The target was a MarR family transcriptional regulator from Pandoraea sputorum.

Target sequence: MGLVRRLRREAERHDIPFSQISILGAIDRFRGAANPSLLAASEGLRSSNLAALLKRLDDDGLVLRERDVSDKRKTLVSLTDRGRTKLQEHRSRRDLWLNDMIRMHLSEREQEVLFKAGTLMERLALTTEQSVPDTGNPK

Starting minibinder: MSYKESIKKMGEDMRELAKELKEKGYSRKEIFKELKKLMRENYPELIKNIADRIFFQIEAIELILD

In silico complex, binder last:
């Protein structure tokens, strides 16, 4: 999935830098529980680099930083309405790009192969949630 | 609704549904089942085209692993 995301990014034209979009996506995934430490860990960034990105997003009106009610030493990070809209626009552009690439650049036979591969990937994705208890036996 | 609008709308709906079901503690298998139901019920015109089904597979797998 990381490779697919990088290929999509290179083929797309962006309104804002990919690093900023990636942070918006991470904030959305944490569903109201995002804070700078979690975001830095999630994105593999140093705290100073994340702080600079968050300041830029705040200056652009895309994120909101508030003190945690339960612990005033902690800062919560959320998306503004404008930030949600930017993230949604990016995701929609990616969806259209992906669909166009499949339709315009793959033959019908290649699409059939890709669909079968996708079915196998579905099985693997669902299997990893249901651990395979005996494959990890100490022997 | 135009074809491109349908693709965009389905992607948006899938992301919102996956987010909701994750908040409710649904398993990956349950989320995937609900995403398939969403496509079947709300986007039946897209099911006929294998490319659109491939698009669905990729997005659904990404959403359940995210």
């Amino acid at each position: 999935m990381g490779l697919v995301r990088r290929l999509r990014r290179e083929a797309e034209r962006h309104d804002i830098p990919f690093s900023q979009i990636s942070i918006l996506g991470a904030i959305d995934r944490f569903r109201g529980a995002a804070n700078p430490s979690l975001l830095a860990a999630s994105e593999g960034l140093r705290s100073s680099n994340l702080a600079a990105l968050l300041k830029r997003l705040d200056d652009d009106g895309l994120v909101l930083r508030e003190r945690d009610v339960s612990d005033k030493r902690k800062t919560l990070v959320s998306l503004t309405d404008r930030g949600r809209t930017k993230l949604q626009e990016h995701r929609s552009r990616r969806d259209l790009w992906l669909n166009d690439m499949i339709r315009m650049h793959l033959s019908e036979r290649e699409q059939e192969v890709l669909f079968k591969a996708g079915t196998l990937m579905e099985r693997l994705a669902l299997t990893t949630e249901q651990s395979v208890p005996d494959t990890g036996n100490p022997k | 609704m135009s074809y491109k609008e349908s693709i965009k709308k389905m992607g948006e709906d899938m992301r919102e549904l996956a987010k909701e079901l994750k908040e409710k503690g649904y398993s990956r298998k349950e989320i995937f089942k609900e995403l398939k139901k969403l496509m079947r019920e709300n986007y039946p015109e897209l099911i006929k085209n294998i490319a659109d089904r491939i698009f669905f597979q990729i997005e659904a797998i990404e959403l359940i692993l995210d």

All structures and binding outcomes here were computed predictions, not measurements.

The first candidate changed A to P at position 51, in binder helix 4, and the predicted complex was weaker than with the starting design. Proline kept alanine's contact with target R103 and added Q111, but neighboring binder I50 lost target E112 and F115. The rigid ring may have displaced that neighbor.

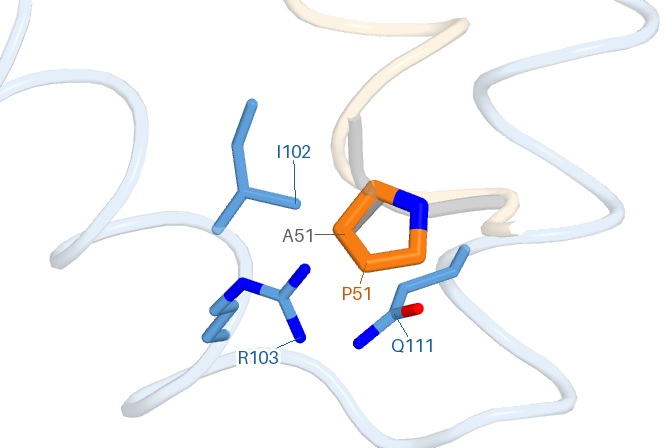
A to P at position 51 near target I102, R103 and Q111, with the old side chain gray, the new one orange and target residues blue. In every panel, a dashed line is a polar contact in that particular model; the description keeps to bonds found in a majority of the models.

Given I to F at position 61, in helix 4, predicted binding dropped. The ring retained target M121 and E122 and reached A125, while binder R28 lost its hydrogen bond to target T128. The extra bulk may have shifted the surrounding fit.

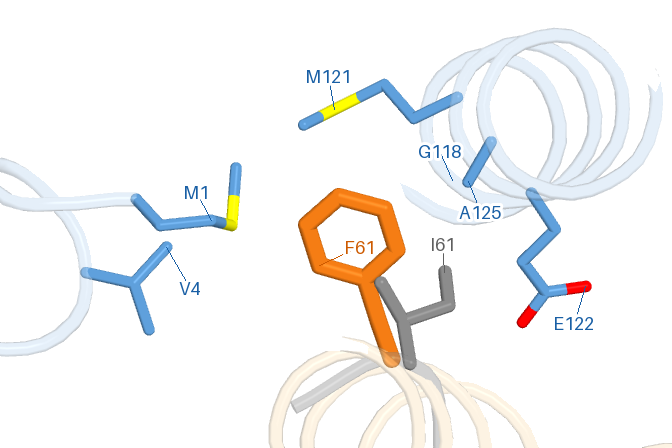
I to F at position 61, with target M121, E122 and A125.

With I to P at position 50 and F to H at position 55, both in helix 4, the binder appeared to underperform the current lead in the prediction. Isoleucine had rested against target Q111, E112 and F115, whereas proline only grazed Q111. Histidine kept phenylalanine's contacts with target D95 and L98 and added a hydrogen bond to N99. Reduced nonpolar coverage could explain the result, though neither substitution was tested alone.

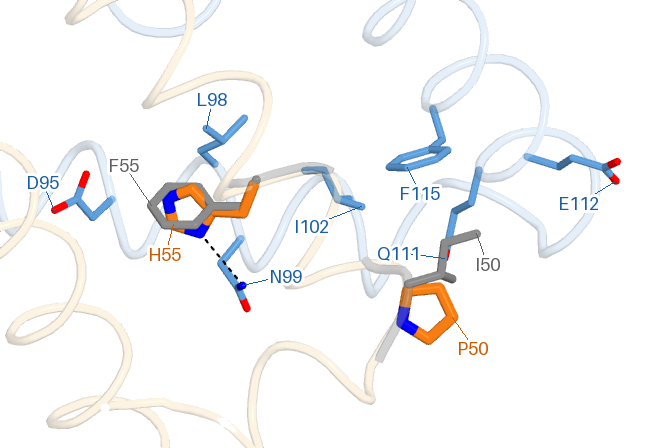
I to P at position 50 and F to H at position 55, with target L98, N99, Q111 and F115.

The computed effect of R to H at position 15, in helix 1, was a reduction in binding. Arginine had formed a salt bridge with target D95 despite lying near the positive R91 and R94. Histidine eased that repulsion and hydrogen-bonded to R91, but gave up the bridge, which was probably worth more.

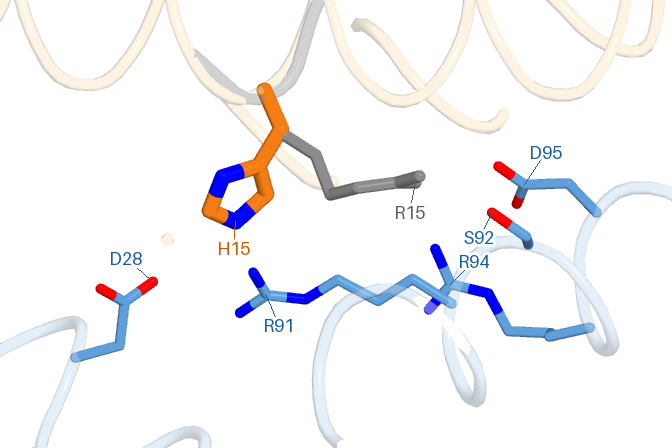
R to H at position 15, with target R91, R94 and D95.

The predicted affinity of a candidate with K to R at position 4 and I to L at position 50 came out ahead, making it the current lead. In helix 1, arginine kept lysine's contact with target L96 and gained a salt bridge to D100, although it also approached the like-charged R103. Leucine covered target Q111, E112 and F115 as isoleucine had, and binder A51 picked up target I102. The new bridge was a plausible cause, but the paired substitutions could not be separated.

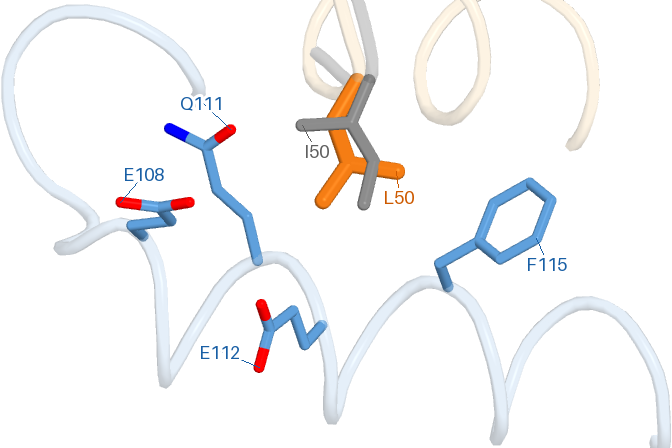
I to L at position 50, with target Q111, E112 and F115.

After E to D at position 12 and E to P at position 59, the binder was expected to bind far more loosely. In the current lead, binder E12 in helix 1 hydrogen-bonded to target Q88, and binder E59 formed a salt bridge with target R8. The candidate could not be placed reliably, so its contacts were unknown. Proline would remove the charge and could disrupt helix 4, making it the likelier culprit.

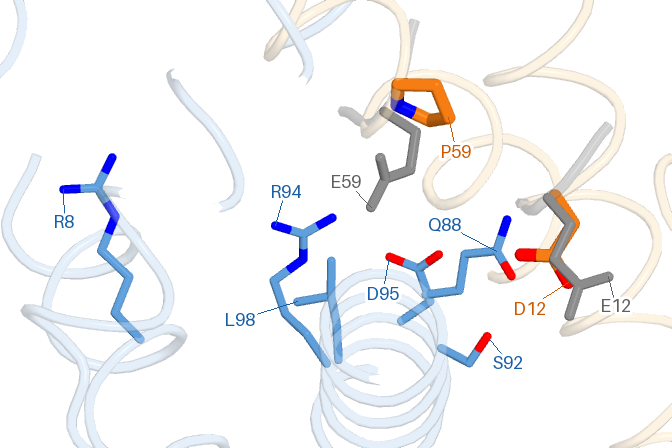
E to D at position 12 and E to P at position 59, with target R8, Q88 and R94.

When I to E at position 7 was introduced, the modelled complex was much weaker. This helix 1 isoleucine had nestled against target L96 and N99, and with glutamate no dependable binding arrangement emerged. Burying a charge against leucine, close to the acidic target D95, was probably costly.

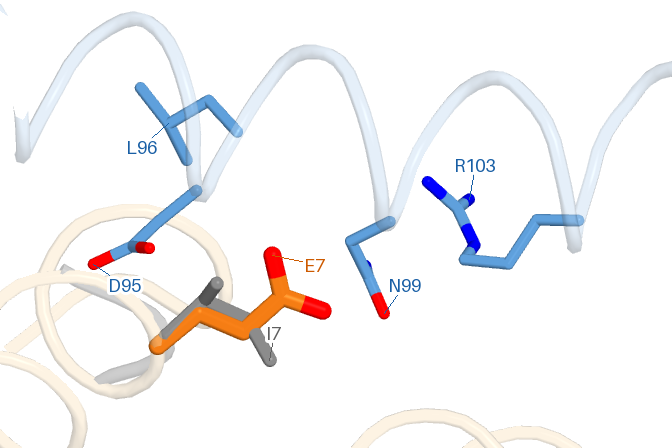
I to E at position 7, overlaid on the earlier design's pose, with target D95, L96 and N99.

Predicted binding stayed about level given I to L at position 61, and the current lead was retained. Both side chains touched target M1, M121 and E122. Together with the phenylalanine result, this suggested a site that accepted either aliphatic shape but had less room for a ring.

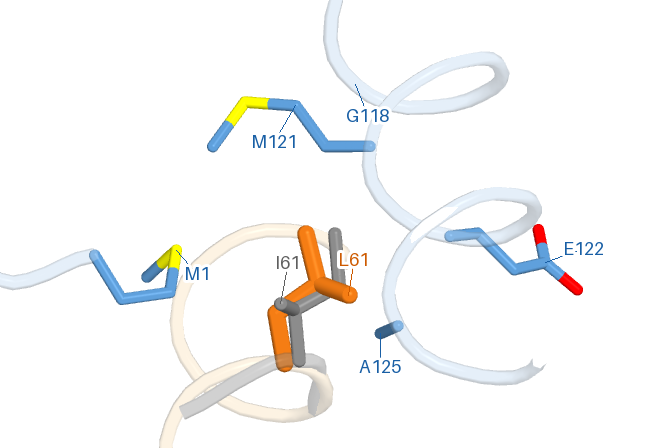
I to L at position 61, with target M1, M121 and E122.

With K to Y at position 8, in helix 1, the modelled binder fell short of the current lead. Tyrosine lay against target S92 and L96 just as lysine had, and binder R4 no longer sat close to the like-charged target R103. These contacts did not explain the decline.

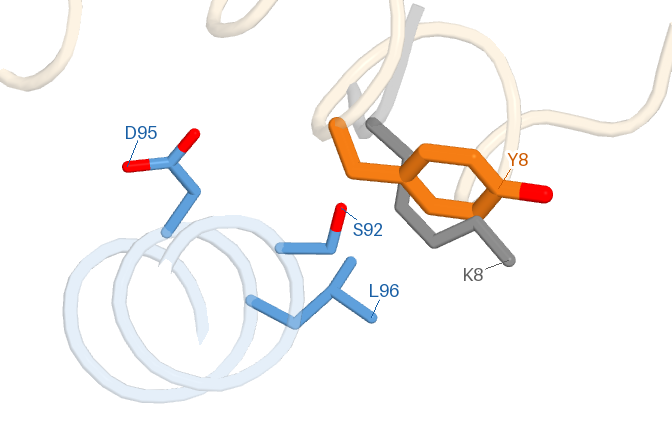
K to Y at position 8, with target S92, D95 and L96.

The effect of E to S at position 12 on predicted binding was roughly neutral, leaving the current lead in place. Serine lost glutamate's hydrogen bond to target Q88 and only brushed Q88 and D95. Binder R28 also lost a backbone hydrogen bond to target E129. The bond to Q88 thus seemed dispensable, which strengthened the suspicion of proline in the earlier pair, although aspartate was never tested alone.

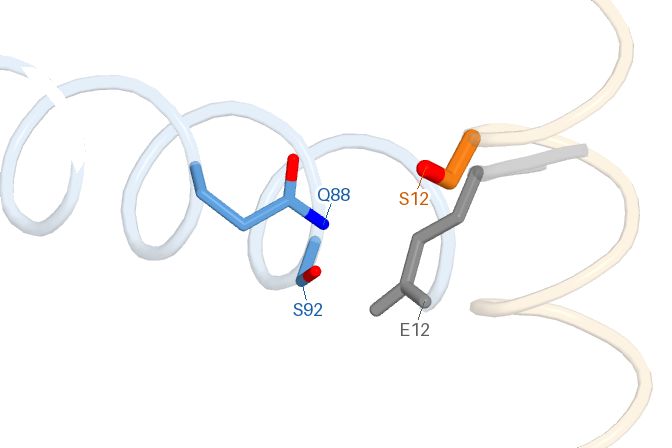
E to S at position 12, with target Q88 and S92.

With D to Y at position 52 and R to Q at position 53, both in helix 4, computed affinity came out behind. Tyrosine settled against target N99, which aspartate had only skimmed, and glutamine kept arginine's contact with target F115. Elsewhere, binder Y3 and R28 gained polar interactions with target D100 and E129, respectively, but binder Q57 lost its hydrogen bond to the target F115 backbone and binder I61 lost target M1. Those losses may have outweighed the gains.

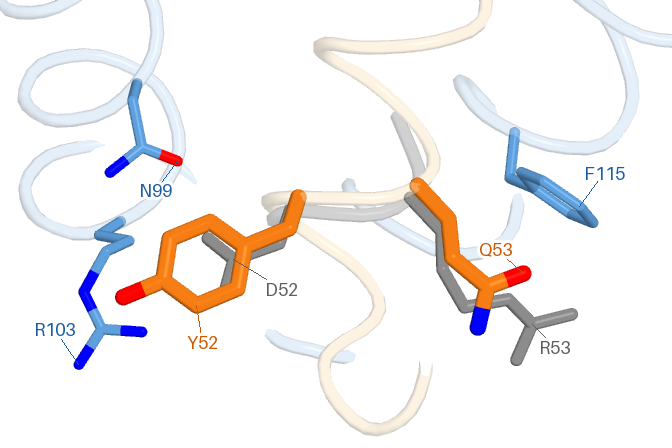
D to Y at position 52 and R to Q at position 53, with target N99, R103 and F115.

After K to Q at position 19 and F to Y at position 55, the binder was predicted to bind more loosely. In helix 1, glutamine traded lysine's salt bridge with target D28 for a hydrogen bond to the R29 backbone, staying against R31. Tyrosine kept target D95 and L98 and hydrogen-bonded to D95, but lost N99. A hydroxyl may have suited this partly nonpolar site poorly, though either substitution could have been responsible.

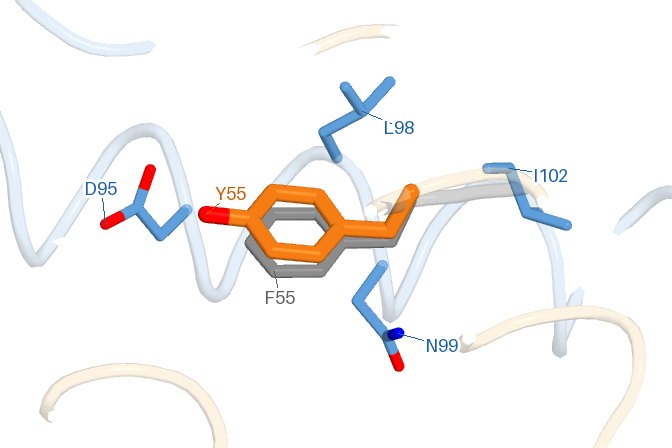
F to Y at position 55, with target D95, L98 and N99.

When F to Y at position 32 and Q to W at position 57 were introduced, the predicted complex was far weaker and its geometry uncertain. Binder F32, in helix 2, had leaned on target E122. Binder Q57, in helix 4, had fitted against target F115 and G118, hydrogen-bonding to the F115 backbone and to T119. Tryptophan was probably too large for such a close approach, but the tyrosine could not be cleared.

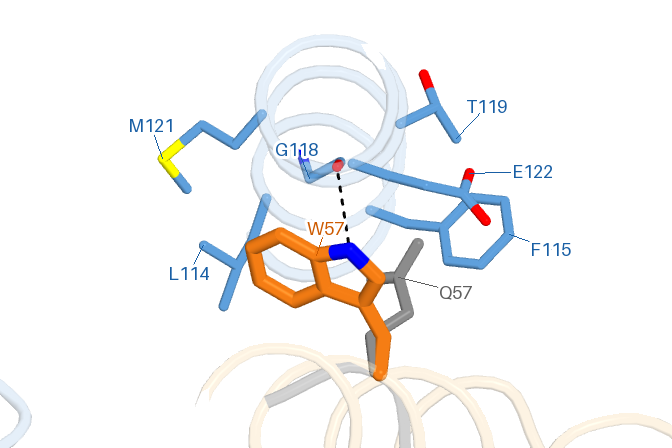
Q to W at position 57, with target F115, G118 and T119.

Given K to F at position 19, predicted binding rose, and this candidate became the current lead. The salt bridge to target D28 disappeared, while the ring lay against both R29 and R31. Arginines offer aliphatic stems and flat, charged ends that can suit an aromatic partner better than another cation. Losing the bridge was evidently affordable with this replacement.

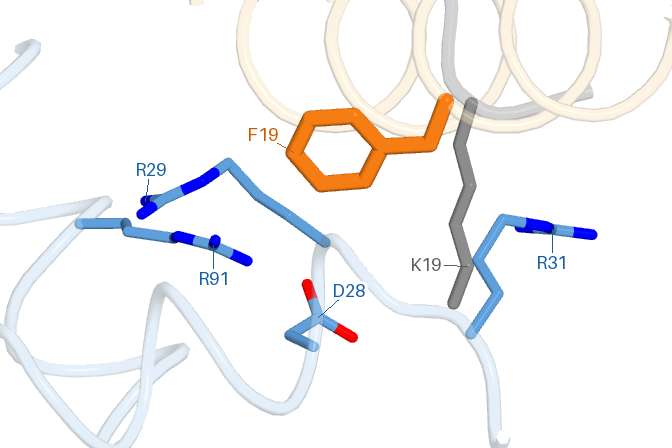
K to F at position 19, with target D28, R29 and R31.

With F to M at position 32 and F to A at position 55, the candidate was predicted to trail the current lead. Methionine still touched target E122, while alanine kept target L98 and N99 but no longer reached D95. Binder Y3 lost its hydrogen bond to target N99, and binder E23 lost its contact and salt bridge with target R31. Removing the ring at position 55 may have left a gap, although its effect was not isolated.

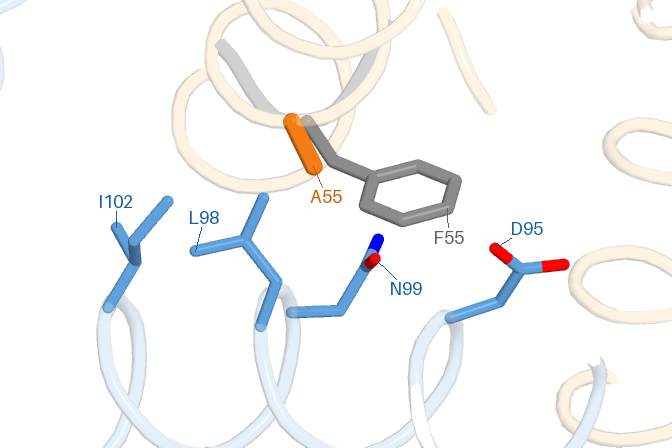
F to A at position 55, with target D95, L98 and N99.

The computed effect of R to K at position 4 and L to I at position 65 was a large reduction in binding. Lysine stayed against target L96 but lost the salt bridge to D100, and isoleucine, in helix 4, still touched target A125. Binder F19 also lost target R29, and binder E23 separated from target R31. This fitted a role for arginine at position 4, though isoleucine's lower helix propensity might also have contributed.

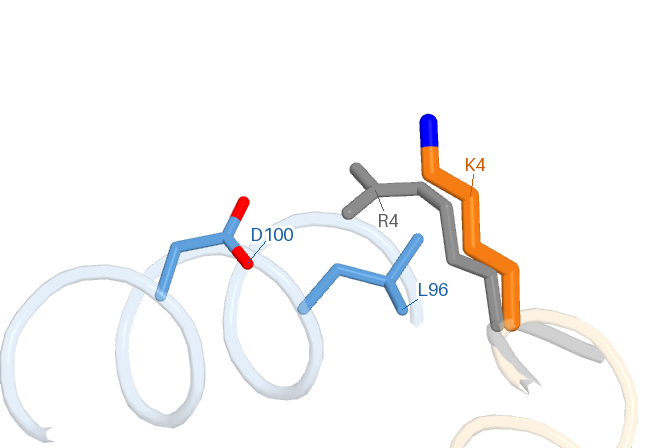
R to K at position 4, with target L96 and D100.

The best design carried K to R at position 4, K to F at position 19 and I to L at position 50. It had a confidently modelled interface and was predicted to bind far better than the start.

Final sequence: MSYRESIKKMGEDMRELAFELKEKGYSRKEIFKELKKLMRENYPELIKNLADRIFFQIEAIELILD

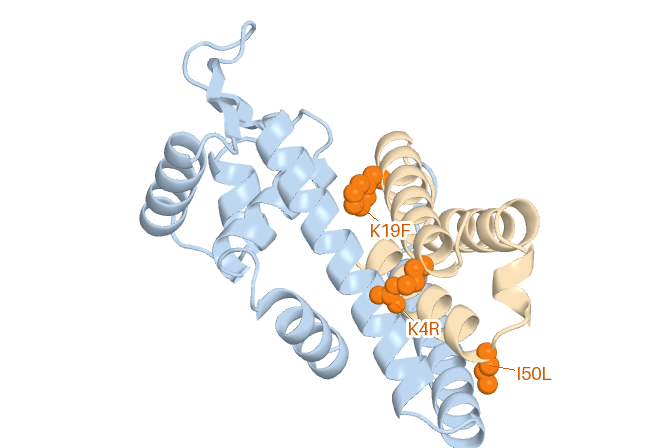
The final complex, with the target pale blue, the binder pale orange and side chains differing from the start as orange spheres.

Overall, the predictions favored a nonpolar core: binder I7 against target L96, L50 against target F115, F55 against target L98, and isoleucine or leucine at position 61 against target M121. Binder I54 and I58 also lined this core but were never varied. Around it, the predictions favored arginine at position 15 for target D95 and an aromatic ring at position 19 for target R29 and R31. Less certainly, because the evidence came from paired substitutions, they favored arginine at position 4 for target D100, glutamine at position 57 for target T119 and the F115 backbone, and glutamate at position 59 for target R8. Position 12 tolerated serine.

The predictions argued against a negative charge at position 7, tyrosine at position 8, phenylalanine at position 61 and proline in helix 4. Candidates that replaced F55 or enlarged Q57 also fared worse, always alongside another substitution. An added hydrogen bond or contact was not enough by itself, and often came with losses elsewhere in the interface.